# Shaping a minibinder to an acyl carrier protein

The surface this binder covers on an acyl carrier protein from Catenulispora has two parts: a largely hydrophobic helix and a neighbouring stretch rich in acidic residues, with arginines at the margins. The binder is a helical protein of 92 residues.

Target sequence: MTTVTPGAAVTAAVHDHIVATYAPDTEAIPHDFDLLDGGVLDSLALVSLLAWIGRRFGLPVEDLDLDPRRLHSIADIADFIAANQP

Starting design: SKKAEEVREFFFIPGFMENLRKMTDEELRLLAFLLFPNGSGAFARLRREGKRAEIDKVIDEIADILKKAVADPNATADQVFDKVMEVLEAND

In silico complex, binder last:
């Protein structure tokens, strides 16, 4: 049985998308930085990000037990992706 | 109510209508999907009962409210919130 953990490539892809889309003047965002409390995302941006995640990683996001209040950081998002990839 | 306050957090942001108008139909439906469980206990019950078509009907109704709001240059966040809450309360 293989452990389901986010690969570096998944984490980097999520990081690079968030920086490019929501914080383009920033070189990097720490993976544990709270994106909502830190002002990088608002509630609608988080929805748009989730739509992108579903498309990019092939996740049926509407079929998942999703609580957006648990997706505050890049690390949280990467963990979510790893837990729900086929 | 607590559910109304949770839904309000989606709407109580600067520039809500400006940003909503930039969203695709896919994103609007995902927003509706997130609003239903945060605003109504019926989602968990219907999901547990396997009533996917009934869940989809409520989500589609909310998504239609959002799409109509995007198309209406005079729509306000308060008006959209009120219409969404009517649907959620009717299905709670």
């Amino acid at each position: 049985m293989t452990t389901v953990t986010p690969g570096a490539a998944v984490t980097a892809a999520v990081h690079d998308h968030i920086v490019a889309t929501y914080a383009p003047d920033t070189e990097a965002i720490p993976h544990d930085f709270d994106l909502l409390d830190g002002g990088v995302l608002d509630s609608l941006a988080l929805v748009s990000l989730l739509a992108w995640i579903g498309r990019r990683f092939g996740l049926p996001v509407e079929d998942l037990d999703l609580d957006p209040r648990r997706l505050h950081s890049i690390a949280d998002i990467a963990d979510f992706i790893a837990a729900n990839q086929p | 109510s607590k559910k109304a306050e949770e839904v309000r957090e989606f709407f109580f942001i600067p520039g809500f209508m400006e940003n909503l108008r930039k969203m695709t139909d896919e994103e609007l439906r995902l927003l509706a999907f997130l609003l239903f469980p945060n605003g109504s206990g019926a989602f968990a019950r219907l999901r547990r009962e396997g009533k996917r078509a009934e869940i989809d009907k409520v989500i589609d109704e909310i998504a239609d409210i959002l799409k109509k709001a995007v198309a209406d240059p005079n729509a306000t966040a308060d008006q959209v919130f009120d219409k969404v809450m009517e649907v959620l309360e009717a299905n709670d």

Every structure and effect described here comes from computation rather than measurement. Substitutions are always in the binder, and each trial builds on, and is compared with, the best design so far.

## Trial 1: E6Q and L34I

Following E6Q and L34I, predicted binding is essentially unaltered. Binder position 6 gives up its salt bridge with target Arg69, while Ile34 keeps target Pro68 and trades Leu66 for Val47. Neither original side chain appears essential, and the starting design stays.

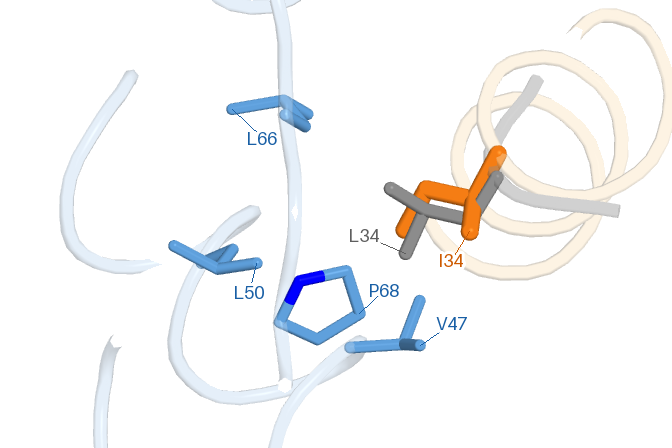
L34I beside target Val47, Leu50, Leu66 and Pro68, with the old side chain gray, the new one orange and target residues blue. Throughout, dashed lines are the polar contacts of just the one model drawn; the text goes by what most predictions agree on, which may be fewer bonds.

## Trial 2: I13L and E26L

The modelled interaction suffers with I13L and E26L. In a binder loop, Leu13 keeps target Leu44 but loses Asp42. In helix 3, Leu26 abandons a salt bridge with target Arg55 for Ala51, Val61 and Glu62, and binder Arg29 loses its pairing with that glutamate. Leucine may fit poorly among these charges.

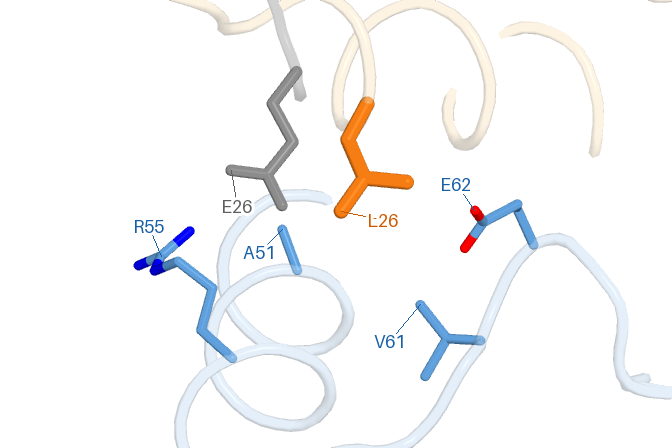
E26L with target Ala51, Arg55, Val61 and Glu62.

## Trial 3: R29L and R47H

If R29L and R47H are made, binding is expected to be poorer. Binder Arg29 forms a salt bridge with target Glu62, and Arg47, in helix 4, hydrogen-bonds to the backbone of target Asp63. Neither replacement holds a steady contact, suggesting that this acidic stretch prefers long, positive side chains.

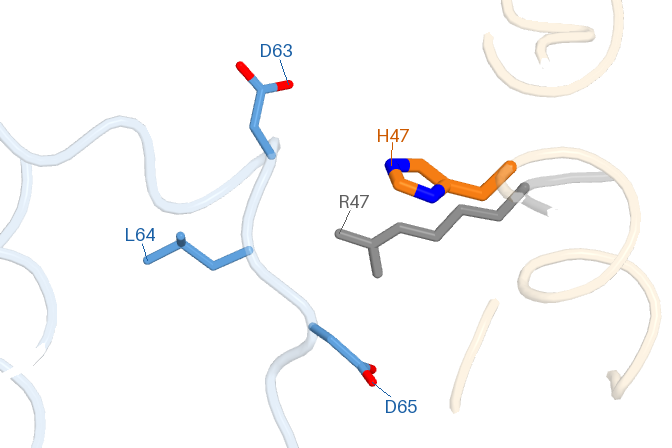
R47H near target Asp63, Leu64 and Asp65.

## Trial 4: E26L and R29K

Following E26L and R29K, computed binding is reduced. Leu26 again leaves target Arg55 for Glu62, which Lys29 only grazes despite its positive charge. Binder Arg47 also loses its backbone hydrogen bond. The lysine evidently cannot offset the changes around it.

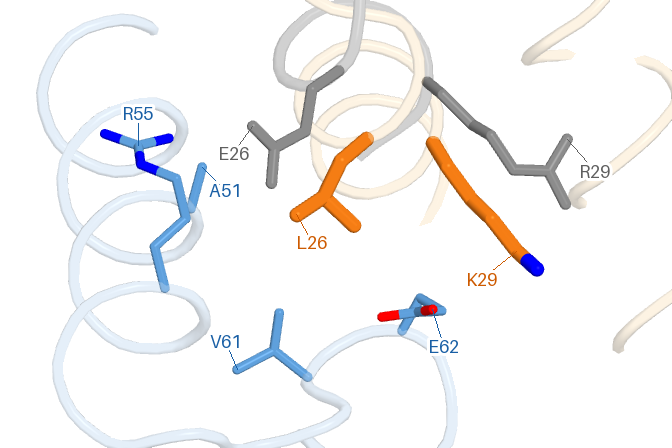
E26L and R29K with target Ala51, Arg55, Val61 and Glu62.

## Trial 5: N19M and L20K

The predicted interaction suffers greatly with N19M and L20K. Both original residues, in binder helix 2, lie lightly against target Leu44, and Asn19 also approaches Asp42. A charge beside that leucine may be costly, but the variant cannot be placed reliably, so the cause is uncertain.

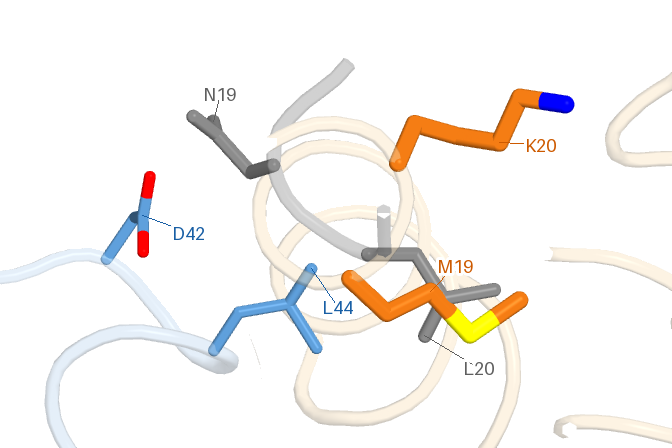
N19M and L20K laid onto the earlier design's pose, near target Asp42 and Leu44.

## Trial 6: E27A and L30A

With E27A and L30A, binding is expected to be far poorer. Ala27 still touches target Ser48 but cannot hydrogen-bond to it. Binder Leu30 nestles among target Val47, Leu50, Ala51 and Val61, whereas alanine scarcely reaches this patch. Lost hydrophobic burial probably matters, although the missing hydrogen bond may contribute.

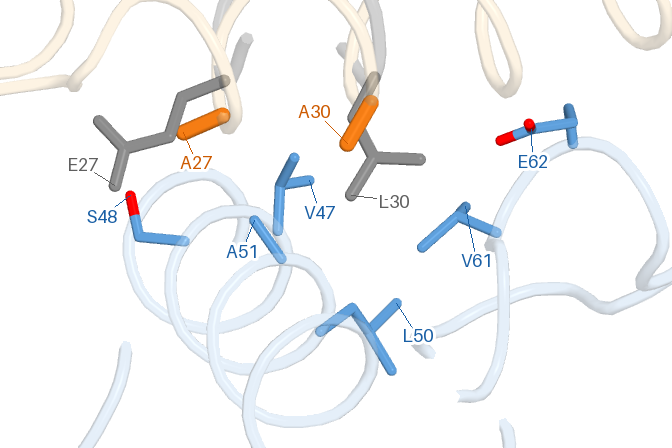
L30A and E27A facing target Val47, Ser48, Leu50, Ala51 and Val61.

## Trial 7: E26R and R29Y

Following E26R and R29Y, predicted binding falls. Arg26 turns from target Arg55 to take over the salt bridge with Glu62, against which Tyr29 merely rests. One charge pair replaces two, and a positive residue now sits near the target's arginine, either of which could be unfavorable.

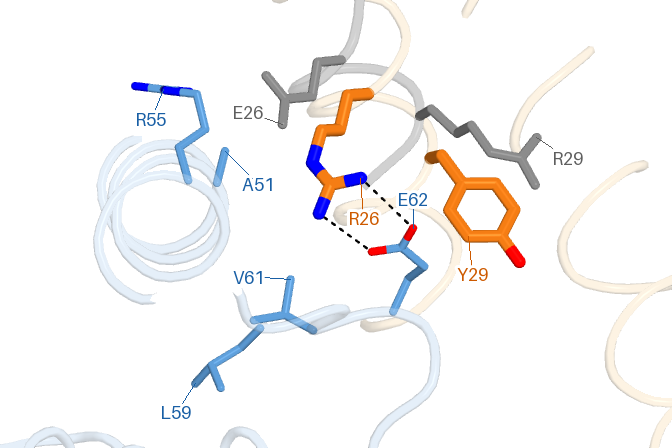
E26R and R29Y with target Arg55, Val61 and Glu62.

## Trial 8: L31Y and R52E

The modelled interaction weakens with L31Y and R52E. Tyr31 preserves contacts with target Leu44 and Val47 and adds a hydrogen bond to Ser43, though binder Glu27 loses its bond to Ser48. In helix 5, reversing the charge at position 52 removes a salt bridge with target Asp63, plausibly outweighing the tyrosine's gain.

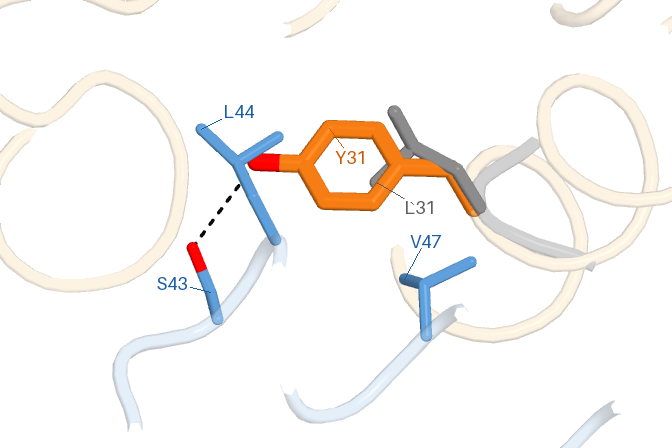
L31Y against target Ser43, Leu44 and Val47.

## Trial 9: F10H and L30N

If F10H and L30N are made, expected binding is far poorer. The variant has no dependable modelled position on the target. Binder Phe10, in helix 1, originally makes a backbone hydrogen bond with target Ser43. Polar asparagine seems ill suited to Leu30's hydrophobic patch, but the histidine may share responsibility.

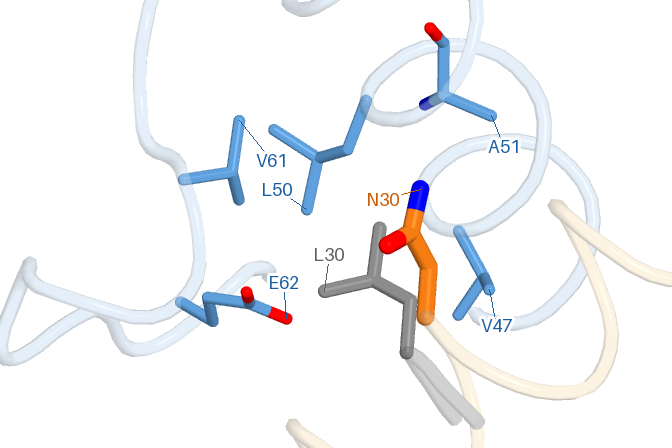
L30N with target Val47, Leu50, Ala51 and Val61.

## Trial 10: E6Q and L34N

Following E6Q and L34N, computed binding is about the same. Gln6 replaces the salt bridge to target Arg69 with a backbone hydrogen bond, and Asn34 retains Pro68 while losing Leu66. Binder Arg52 gains a salt bridge with target Glu62. Position 34 appears to tolerate polarity, but the substitutions are not kept.

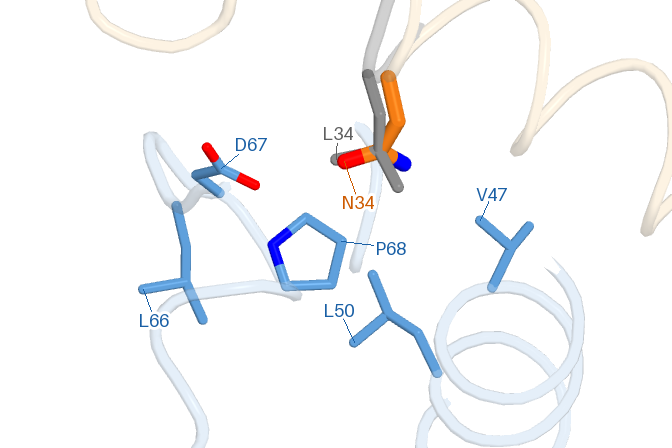
L34N near target Val47, Leu50, Leu66 and Pro68.

## Trial 11: E26N and L30F

The predicted interaction suffers with E26N and L30F. Neutral Asn26 loses target Arg55, while Phe30 meets the same hydrophobic residues as leucine. The lost charge or the bulkier ring could be responsible. The starting sequence remains the best design so far.

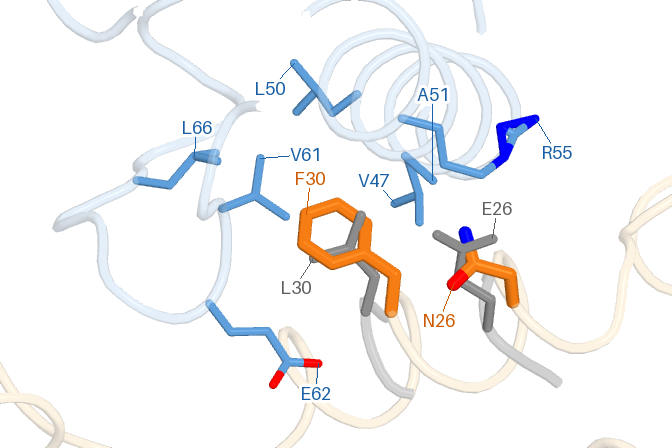
L30F and E26N with target Val47, Leu50, Ala51, Arg55 and Val61.

## Trial 12: P37R and I59V

With P37R and I59V, binding is expected to be better. Pro37, in binder helix 3, has no lasting target contact, whereas arginine hydrogen-bonds to the backbone of target Leu64 and Leu66. Position 59 makes no steady contact before or after, so the arginine, a long donor facing an exposed loop, is the likelier cause. Both substitutions are carried forward.

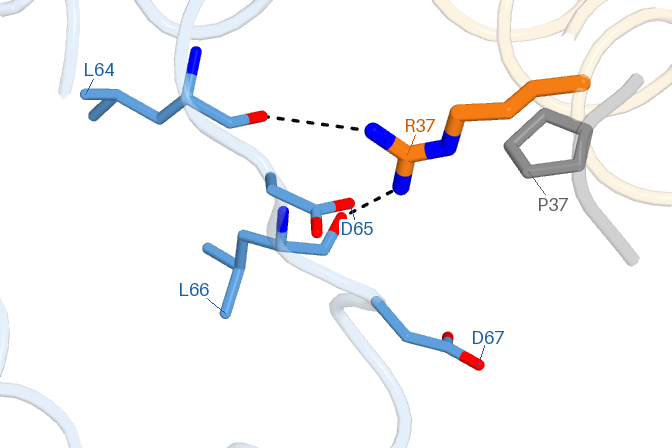
P37R beside the target loop from Leu64 to Asp67.

## Trial 13: I13P and N38Q

Following I13P and N38Q, predicted binding is enhanced. Pro13 keeps target Asp42, releases Leu44 and may stiffen its loop. Asn38 only brushes target Arg69, but the longer glutamine reaches Pro68 and takes over Arg37's hydrogen bond to the Leu66 backbone. Binder Asn19 also gains a hydrogen bond to target Asp42. Either substitution may help, and both are kept.

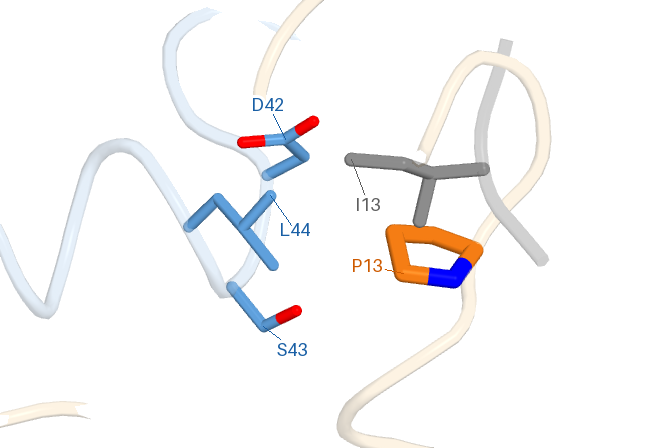
I13P with target Asp42, Ser43 and Leu44.

## Trial 14: R37Q and Q38S

The modelled interaction is essentially unaffected by R37Q and Q38S. Position 37 loses its bond to target Leu64 and a salt bridge it now makes with Asp65, while Ser38 only skims Arg69. Gln37, however, picks up the Leu66 backbone, perhaps compensating. Arg37 and Gln38 stay.

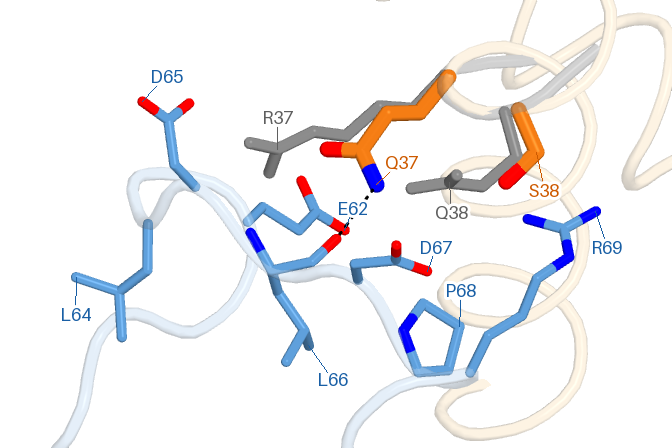
R37Q and Q38S along target Leu64, Asp65, Leu66, Pro68 and Arg69.

## Trial 15: F16Y and L20N

If F16Y and L20N are made, binding is expected to be poorer. Binder Phe16 and Leu20 both now lie against target Leu44. Tyrosine keeps that contact, asparagine largely loses it, and Pro13 leaves target Asp42. Both substitutions add polarity around a leucine that probably prefers nonpolar cover.

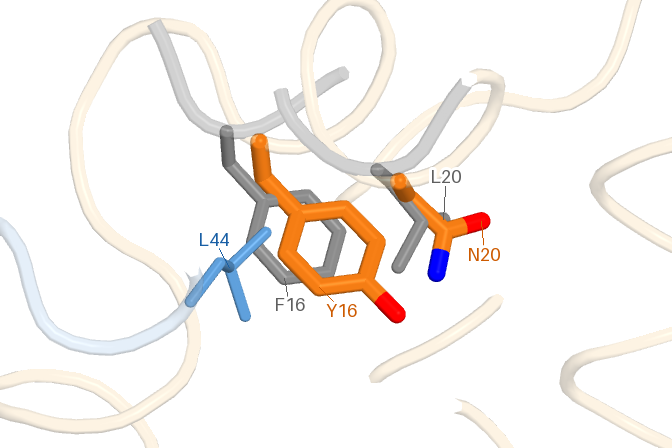
F16Y and L20N around target Leu44.

## Trial 16: R47L and R52F

Following R47L and R52F, computed binding is reduced. In the best design so far, Arg47 hydrogen-bonds to the backbone of target Glu62, and Arg52 forms salt bridges with Glu62 and Asp63. Hydrophobic side chains can supply neither interaction, and both replacements lose steady contact.

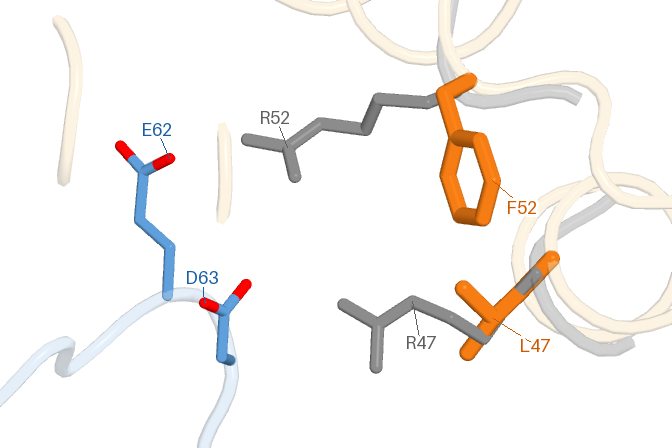
R52F and R47L near target Glu62 and Asp63.

## Trial 17: F11V and Q38E

The predicted interaction suffers severely with F11V and Q38E. Val11 makes a backbone hydrogen bond with target Ser43, where phenylalanine touches only lightly. Glu38 loses target Leu66 and Pro68, and binder Arg37 loses its salt bridge with Asp65. Since serine was tolerated at position 38, repulsion from the acidic loop is plausible, though losing the Phe11 ring may also count.

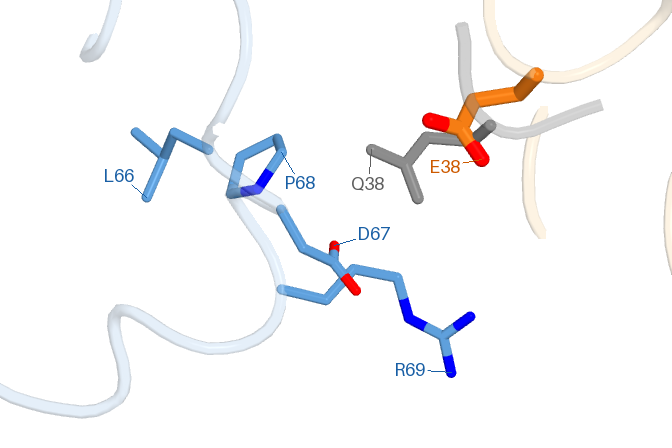
Q38E with target Leu66, Asp67, Pro68 and Arg69.

## Trial 18: F16Y and L34I

With F16Y and L34I, expected binding is poorer. Tyr16 still meets target Leu44, and Ile34 settles against Val47, but binder Phe10, Pro13 and Arg37 lose target Pro68, Asp42 and the Asp65 salt bridge, respectively. L34I was tolerated earlier, so suspicion falls on the tyrosine's hydroxyl.

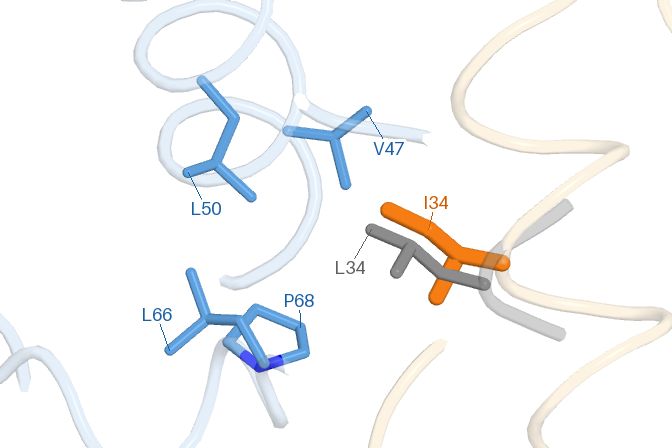
L34I with target Val47, Leu50, Leu66 and Pro68.

## Trial 19: M23L and E26D

Following M23L and E26D, predicted binding is much the same. Leu23, in a binder loop, only grazes the target helix where methionine covers Leu44 and Val47. The shorter Asp26 loses target Arg55, so that salt bridge seems dispensable, and the negative charge may suffice. Neither substitution is kept.

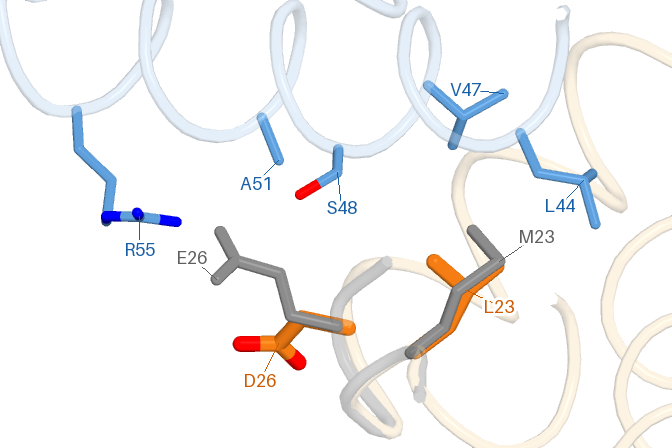
M23L and E26D with target Leu44, Val47, Ser48 and Arg55.

## What the target asks of a binder

The best design overall comes from trial 13. It carries I13P, P37R, N38Q and I59V, and its predicted binding is far better than that of the starting design.

Final design: SKKAEEVREFFFPPGFMENLRKMTDEELRLLAFLLFRQGSGAFARLRREGKRAEIDKVVDEIADILKKAVADPNATADQVFDKVMEVLEAND

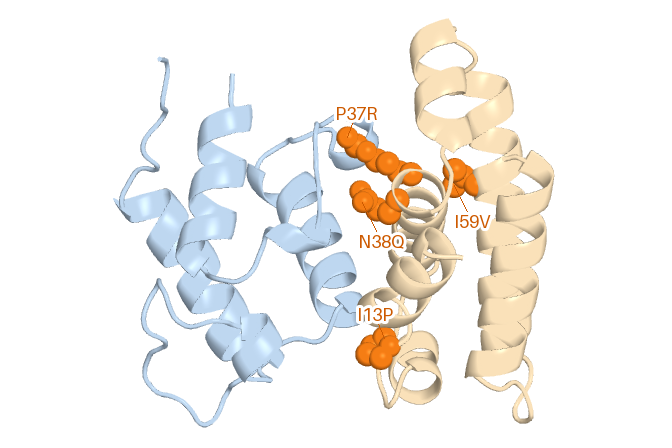
The final complex, with the target pale blue, the binder pale orange and side chains that differ from the start as orange spheres.

Because substitutions came in pairs, preferences at single positions remain inferences. Over the target's hydrophobic helix, the predictions favor leucine at binder position 30, against Val47, Leu50 and Ala51, and nonpolar Phe16 and Leu20 around Leu44. Binder Pro13 and Asn19 meet target Asp42, and Phe10 spans target Ser43, Pro68 and Arg69.

Along the acidic stretch, they favor binder arginines at 29, 47 and 52 facing target Glu62 and Asp63, and long hydrogen-bond donors at 37 and 38 reaching the loop backbone. An acidic residue at binder position 26 suits target Arg55, while Glu27 supplies a hydrogen bond to target Ser48. Binder positions 6, 23 and 34 appear more forgiving.

The predictions disfavor small or polar residues at binder position 30, added polarity at 16 and 20, loss of the arginines facing Glu62 and Asp63, and negative charge at 38 or 52.